User: The target is deoxynucleoside kinase from an unclassified Nostoc.

Target sequence: MKLIVFEGIDGSGKTTLWQNLKEDLKNESNIEFIKSPVSPFTSMIKDFWDADIFERFIFFICSNSYFVKTADENKIYVIDRFIYSTFITHVDLANPQNNDLMLNIIKKMNIVCPTMTFLISASKKEVKRRLEERDSNIDNSLDIDKLYSCYYELSLNDGYDNLFGKMKKISNELEQDLQMNIKIIRDAILAET

Starting minibinder sequence: MKKIIFKRKFESGGNEFQLELYVDEDGDLWAALYNLTEDPDEPIVSFKVADKEETEKFLKRNQ

The two are predicted to dock like this:
Amino acid sequence: MKLIVFEGIDGSGKTTLWQNLKEDLKNESNIEFIKSPVSPFTSMIKDFWDADIFERFIFFICSNSYFVKTADENKIYVIDRFIYSTFITHVDLANPQNNDLMLNIIKKMNIVCPTMTFLISASKKEVKRRLEERDSNIDNSLDIDKLYSCYYELSLNDGYDNLFGKMKKISNELEQDLQMNIKIIRDAILAET
Amino acid sequence: MKKIIFKRKFESGGNEFQLELYVDEDGDLWAALYNLTEDPDEPIVSFKVADKEETEKFLKRNQ
């Protein structure tokens, strides 16, 4: 199995890129586009939004593991979020020992190392602007600062820096970036066929 | 006897699933996902979260 991952903060344009690639490659029968969490976890996602941080991590890492256990070994999967988001969105600054525990779980589970991970980024200003268009709740700005730092500025110890596959950072700041980024990502996906 | 820390049930595709976090008889912390419709006794995903010492620290941190 080959696994290509889209990662990035909400508001980076990650899902738009993923959707465009899905449409672009819809006739490639050996390429399957997936969103995390997978079924059956999709039916419970709302129940975990307000759950304890570690309980949410367990929910999402179990989804990641279940996907790999049930995947067709002969396919190319293009997944919207995977173990990087599972870790990053549950980083606990108040309890840093929980972060090491999560990384150790991911390492020991040996779920799968992605073939490639596209880390989709935009400036913090543009991320905040895009999220404000969706939701006018001002308190989201505090969570956005933490999440942005975790997604794009966090350094990992050497024992953990290879868990998430070959990371390629993709800037998605301007409207014209979208078409160029679709082409770059499509060419990279088709090279794995 | 295992001690359940949390348990969540959910349904998908005519199957009932259960996600658990529990402490086993040795004091180790485990996560498990079951498809209760197919096999209530064997998890489809199972892994050790922490050994006894780390489990005790984890439970203190999350009180």

Model: All structures and binding effects discussed here are computational predictions, not measurements.

User: Is R8F with S12R and F17Y expected to enhance or reduce affinity? Binder Arg8 touches target Phe48 and forms a salt bridge with Glu55, while binder Ser12 and Phe17 rest on target Pro40.

Model: It is expected to reduce affinity greatly. No reliable bound arrangement emerges, so there are no new contacts to interpret. Losing the salt bridge may contribute, but the mutations cannot be separated. The starting design remains the parent sequence.

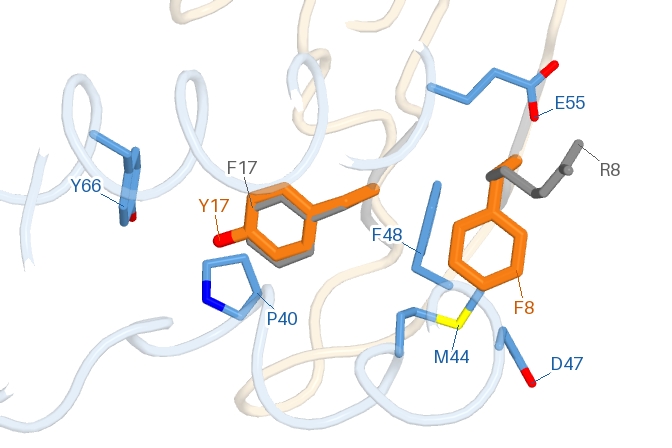
R8F and F17Y are overlaid on the earlier pose near target Pro40, Phe48 and Glu55, with old side chains gray, new ones orange and target residues blue. In every panel, a dashed line is a polar contact in that particular model; the discussion ignores those that don't recur across predictions.

User: Assess whether I44V with N62R is likely to gain or lose affinity. Binder Ile44 contacts target Tyr66, and binder Asn62 only grazes target Asp52 and Asn98.

Model: It is likely to gain affinity. Val44 keeps the Tyr66 contact, and Arg62 forms salt bridges with target Asp52 and Glu55, while binder Arg8 loses its own. A long, positive side chain plausibly suits this acidic patch, though Val44 may also help. Both mutations enter the parent sequence.

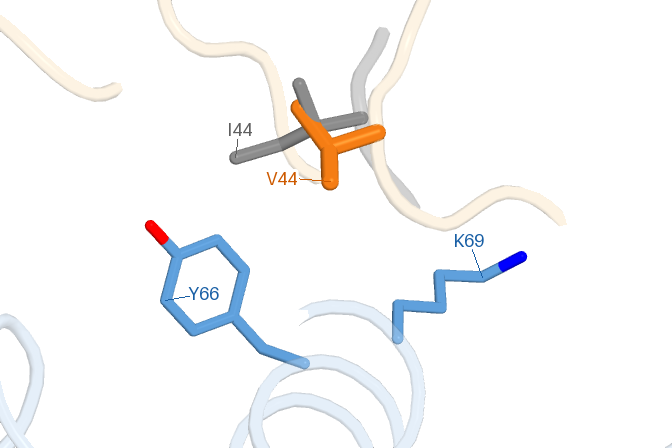
I44V is shown beside target Tyr66 and Lys69.

User: How does F10P with V49F look for binding? Binder Phe10 lies against target Pro40, Phe41 and Met44, and binder Val49 against target Phe54 and Ile105.

Model: Very poor; predicted binding deteriorates sharply. The binder shifts, leaving Pro10 without a lasting contact and Phe49 against target Ile58, Ile105 and Met109. Proline lacks a backbone amide hydrogen and may disturb the first strand, while the larger Phe49 may force repacking. Neither is kept.

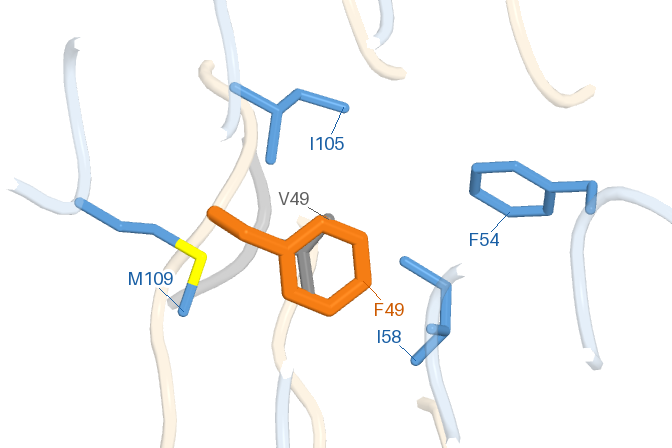
V49F is shown near target Phe54, Ile58, Ile105 and Met109, with the old binder overlaid on the new pose.

User: Can you tell me whether E11T with R61K damages the interface? Binder Glu11 brushes target Ser43; binder Arg61 contacts target Gln97 and hydrogen-bonds to Asn98.

Model: Yes, predicted binding suffers badly. Thr11 remains marginal, while Lys61 loses the hydrogen bond and scarcely reaches either partner. Binder Phe47 also loses target Ile58 and Ile105, so poorer hydrophobic packing may contribute. The parent sequence stands.

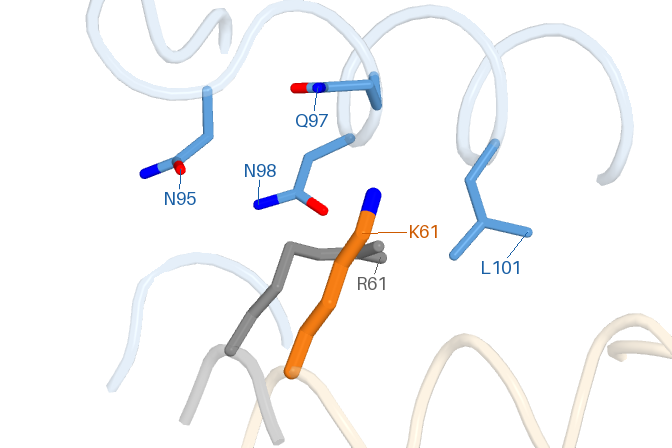
R61K is shown beside target Gln97 and Asn98.

User: Predict the effect of E11D with F17L on complex formation. Binder Glu11 skims target Ser43, and binder Phe17 now touches target Pro40 and Tyr66.

Model: Complex formation is predicted to be strongly disfavoured. Asp11 still skims Ser43, but Leu17 reaches only Pro40, and binder Leu33 also loses Tyr66. An aromatic ring may span this surface better than leucine, although Asp11 could share the blame. Both are dropped.

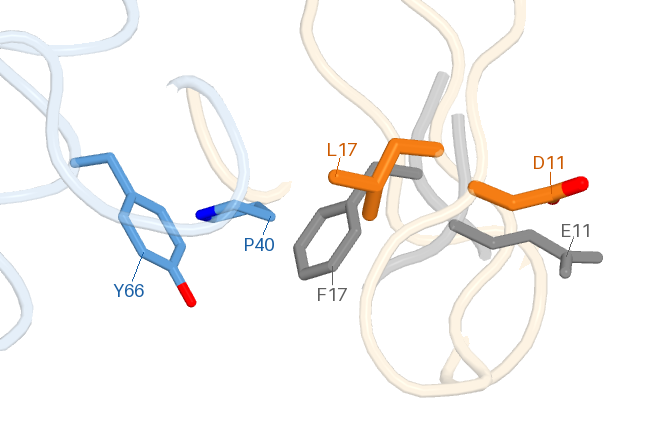
F17L and E11D are shown with target Pro40 and Tyr66.

User: Could F10G, F17Y and L19Y give a tighter hold? Binder Phe10 covers target Pro40, Phe41 and Met44; binder Phe17 meets target Pro40 and Tyr66; binder Leu19 meets target Phe59 and Cys62.

Model: Yes, a tighter hold is predicted. Gly10 makes little contact, but Tyr17 adds a hydrogen bond to Tyr66. Tyr19 extends to target Met44 and Phe48 and hydrogen-bonds to the Phe59 backbone, while binder Arg8 forms a salt bridge with target Asp47. Removing Phe10 may make room for Tyr19. All three mutations are carried forward.

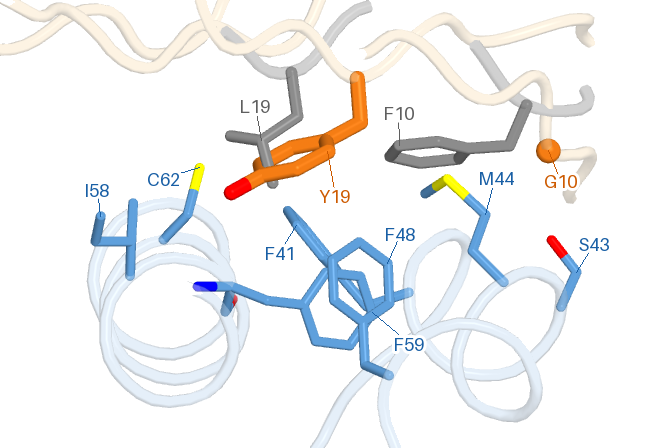
L19Y and F10G are shown with target Met44, Phe48, Phe59 and Cys62.

User: Is F6I with A50L expected to enhance or reduce affinity? Binder Phe6 touches target Phe48, while binder Ala50 has no consistent partner.

Model: It is expected to enhance affinity. Ile6 contacts target Phe48 and Glu55, and Leu50 reaches target Phe54 and Leu101. Covering that nonpolar patch may outweigh the loss of binder Tyr17's hydrogen bond. Both mutations join the parent sequence.

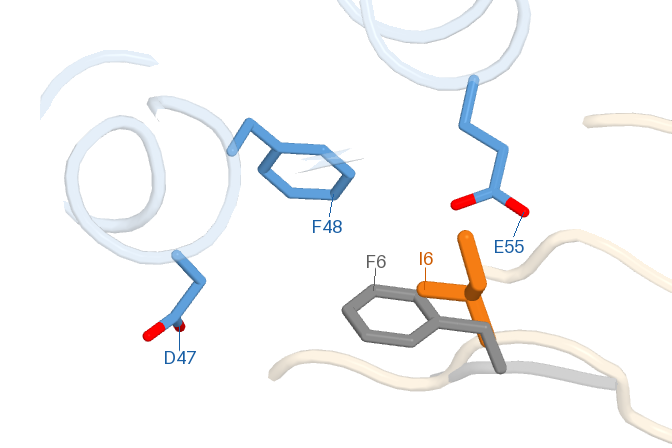
F6I is shown beside target Asp47, Phe48 and Glu55.

User: Assess whether the L21Y, L29F and R61S variant gains or loses affinity. Binder Leu21 rests on target Ile58, which binder Leu29 only grazes; binder Arg61 now has no stable contact.

Model: It is predicted to lose affinity. Tyr21 adds contacts with target Phe48 and Glu55 and hydrogen bonds to the Glu55 and Phe59 backbones, while Phe29 and Ser61 make no lasting contact. However, binder Ile6, Arg8 and Phe47 each lose packing, suggesting that the added bulk unsettles its surroundings. None is kept.

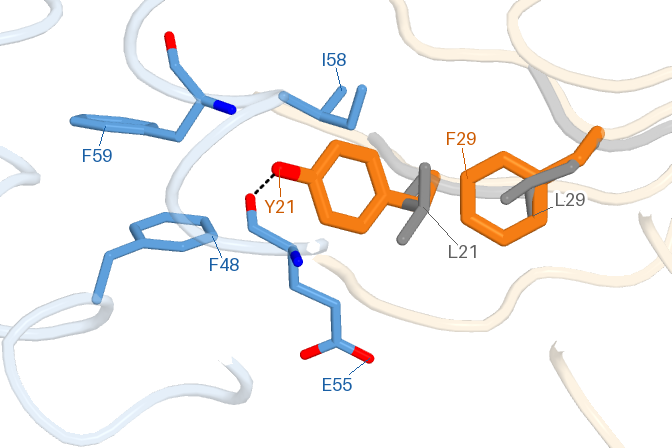
L21Y and L29F are shown with target Phe48, Glu55, Ile58 and Phe59.

User: How does A31P with L50M look for binding? Binder Ala31 brushes target Ile58, and binder Leu50 touches target Phe54 and Leu101.

Model: Unremarkable, with predicted binding about unchanged. Pro31 settles against target Ile58 and Cys62, whereas Met50 keeps Phe54 but loses Leu101. The nonpolar gains and losses may cancel. The parent sequence stays.

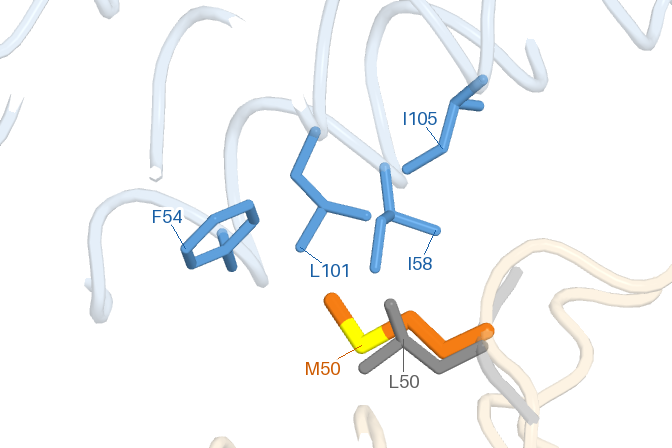
L50M is shown near target Phe54 and Leu101.

User: Can you tell me whether V44W with R61F damages the interface? Binder Val44 touches target Tyr66, and binder Arg61 has no regular partner.

Model: Yes, binding is predicted to suffer. Trp44 still contacts only Tyr66, and Phe61 finds no steady partner. Binder Arg8 loses its salt bridge with target Asp47, which may matter, though the local contacts do not explain the decline. Both are discarded.

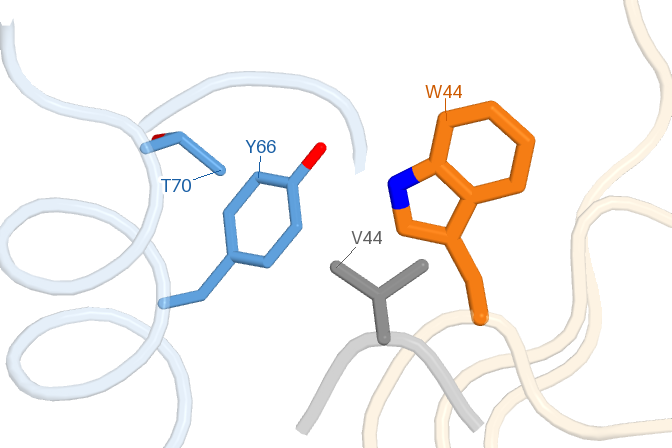
V44W is shown beside target Tyr66 and Thr70.

User: Predict the effect of Y19L with W30Y on complex formation. Binder Tyr19 sits among target Phe41, Met44, Phe48, Phe59 and Cys62; binder Trp30 makes no lasting target contact.

Model: Complex formation is predicted to be strongly disfavoured. Leu19 touches the same residues and Tyr30 stays uninvolved, but binder Ile6 loses target Phe48 and binder Arg8 loses its salt bridge. Leucine may fill this pocket less fully, or Tyr30 may affect the fold. Neither is adopted.

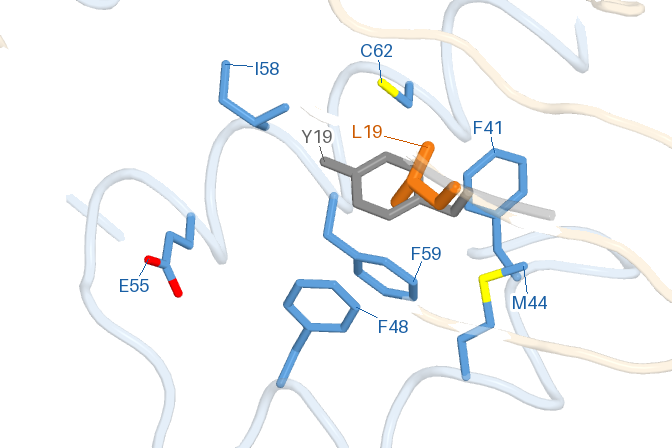
Y19L is shown among target Phe41, Met44, Phe48, Phe59 and Cys62.

User: Could E11W, L29Q and V45L tighten the hold? Binder Glu11 makes a backbone hydrogen bond with target Ser43, binder Leu29 skims target Ile58, and binder Val45 meets target Ser65 and Tyr66.

Model: No, a looser hold is predicted. Trp11 keeps the backbone bond and Leu45 adds target Cys62, but Gln29 has no stable contact and binder Phe47 loses target Ile61. Polar glutamine might disturb packing around the third strand, though the cause is unresolved. The parent sequence is retained.

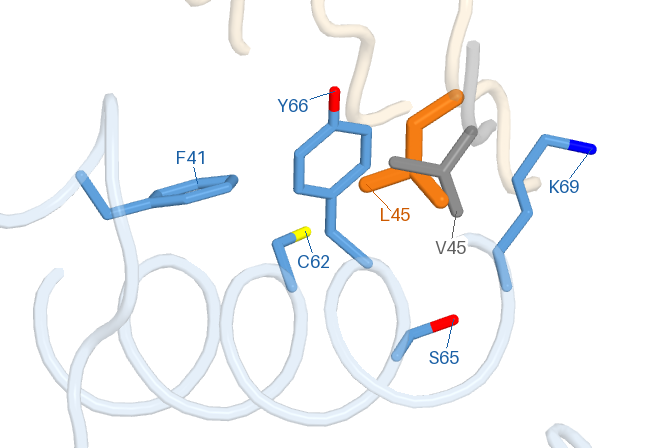
V45L is shown with target Cys62, Ser65 and Tyr66.

User: Is V45L with F47L expected to enhance or reduce affinity? Binder Val45 touches target Ser65 and Tyr66, and binder Phe47 lies on target Ile61, Cys62 and Met109.

Model: It is expected to do neither. Leu45 adds Cys62, while Leu47 trades Ile61 for Ser65. This surface seems to accept a redistribution of hydrophobic bulk along the binder's fourth strand. The mutations are not carried forward.

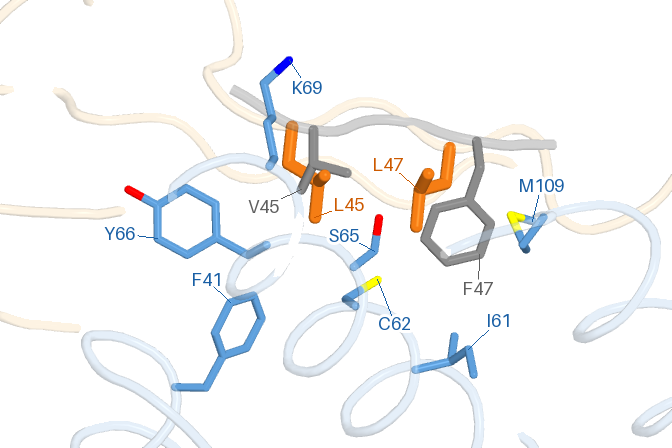
F47L and V45L are shown with target Ile61, Cys62, Ser65, Tyr66 and Met109.

User: Assess whether the Y17V, L29V and V45I variant gains or loses affinity. Binder Tyr17 rests on target Pro40, binder Leu29 grazes target Ile58, and binder Val45 contacts target Ser65 and Tyr66.

Model: A large loss is predicted. Val17 still touches Pro40, Val29 has no lasting contact, and Ile45 exchanges Ser65 for target Lys69. As with F17L, removing the ring at position 17 accompanies a steep decline, suggesting that its broad surface matters, although neither variant isolates it. All three are dropped.

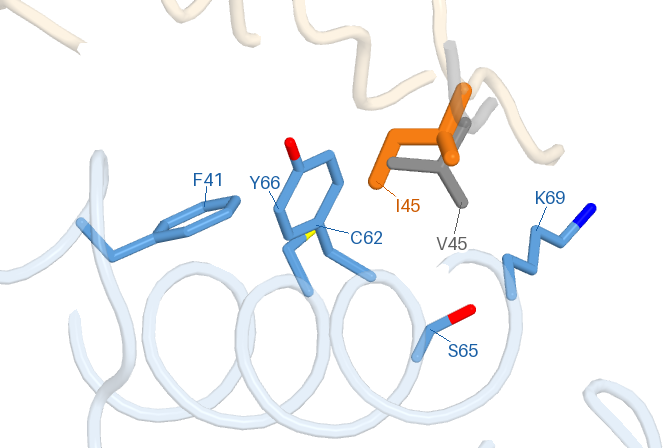
V45I is shown near target Ser65, Tyr66 and Lys69.

User: How does I6L with E54W look for binding? Binder Ile6 contacts target Phe48 and Glu55, while binder Glu54 just reaches target Leu101.

Model: Unremarkable; modelled binding stays about the same. Leu6 keeps Phe48 but loses Glu55, and Trp54 leans on Leu101 from the binder's helix. The changes may offset each other or simply be tolerated. The parent sequence is unchanged.

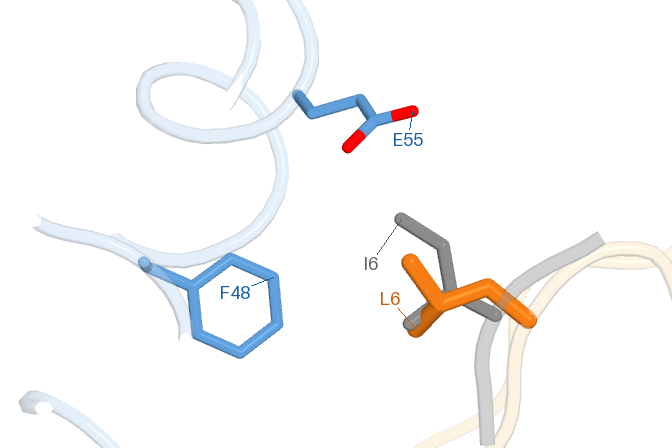
I6L is shown beside target Phe48 and Glu55.

User: Can you tell me whether R8E with A31Q damages the interface? Binder Arg8 lies along target Met44 and Phe48 and pairs with Asp47; binder Ala31 brushes target Ile58.

Model: Yes, predicted binding suffers severely. The binder adopts a different pose, with Glu8 forming a salt bridge to target Lys108. Gln31 touches target Cys62 and Met109 and hydrogen-bonds to Ser65. Repulsion from Asp47 and a larger polar group beside Ile58 could both undermine the original arrangement. Neither is kept.

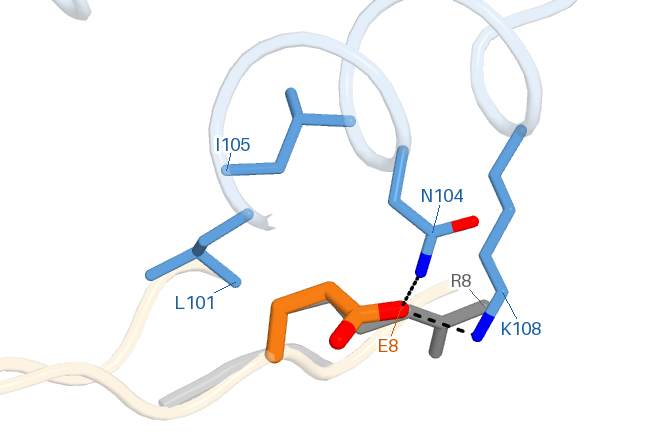
R8E is shown near target Ile105 and Lys108, with the old binder overlaid on the new pose.

User: Predict the effect of Y19R with L50K on complex formation. Binder Tyr19 contacts target Phe41, Met44, Phe48, Phe59 and Cys62, and binder Leu50 covers target Phe54 and Leu101.

Model: Complex formation is predicted to be strongly disfavoured, and no dependable pose emerges. Both mutations put charges against nonpolar surfaces, where shedding water is probably too costly. The parent sequence stands.

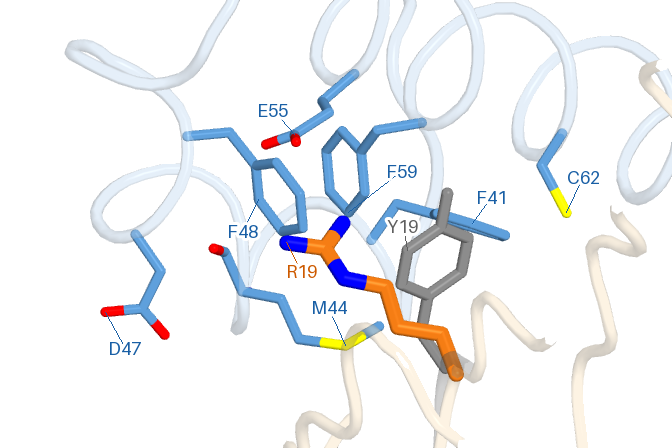
Y19R is overlaid on the earlier pose among target Phe41, Met44, Phe48 and Phe59.

User: Which design is best overall?

Model: The variant carrying F6I, F10G, F17Y, L19Y, I44V, A50L and N62R. It has a confidently modelled interface and is predicted to bind far better than the starting design.

Its sequence: MKKIIIKRKGESGGNEYQYELYVDEDGDLWAALYNLTEDPDEPVVSFKVLDKEETEKFLKRRQ

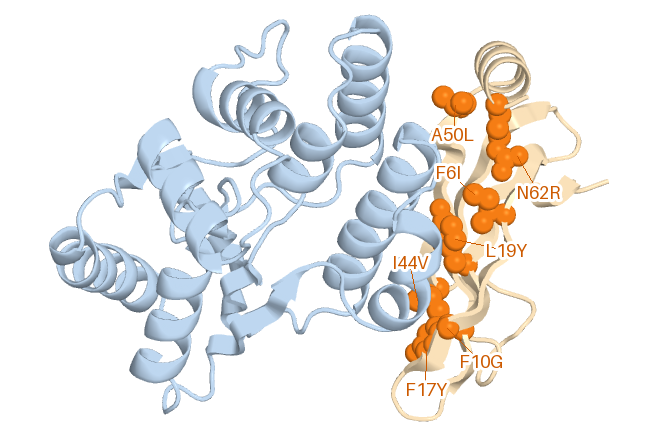
The whole complex is shown with the target pale blue, the binder pale orange and side chains that differ from the start as orange spheres.

User: What does this target want from a binder?

Model: The predictions favour a largely hydrophobic sheet laid across the target's helices, although individual preferences are inferred from combined mutations. They favour binder Tyr19, accompanied by Gly10, among target Phe41, Met44, Phe48, Phe59 and Cys62, and an aromatic residue at binder position 17 over target Pro40.

Nonpolar side chains at binder positions 44, 45, 47, 49 and 50 cover the surface from target Tyr66 to Phe54 and Leu101, with some latitude at 45, 47 and 50. A branched aliphatic residue at binder position 6 suits target Phe48, and arginines at binder positions 8 and 62 complement target Asp47 and Glu55.

The predictions argue against charges at binder positions 19 and 50, losing the arginine at 8 or the rings at 17 and 19, and proline at 10. Variants with larger aromatics at 21, 44 or 49 also fare worse in the models, so a new contact has to be weighed against the packing it may displace.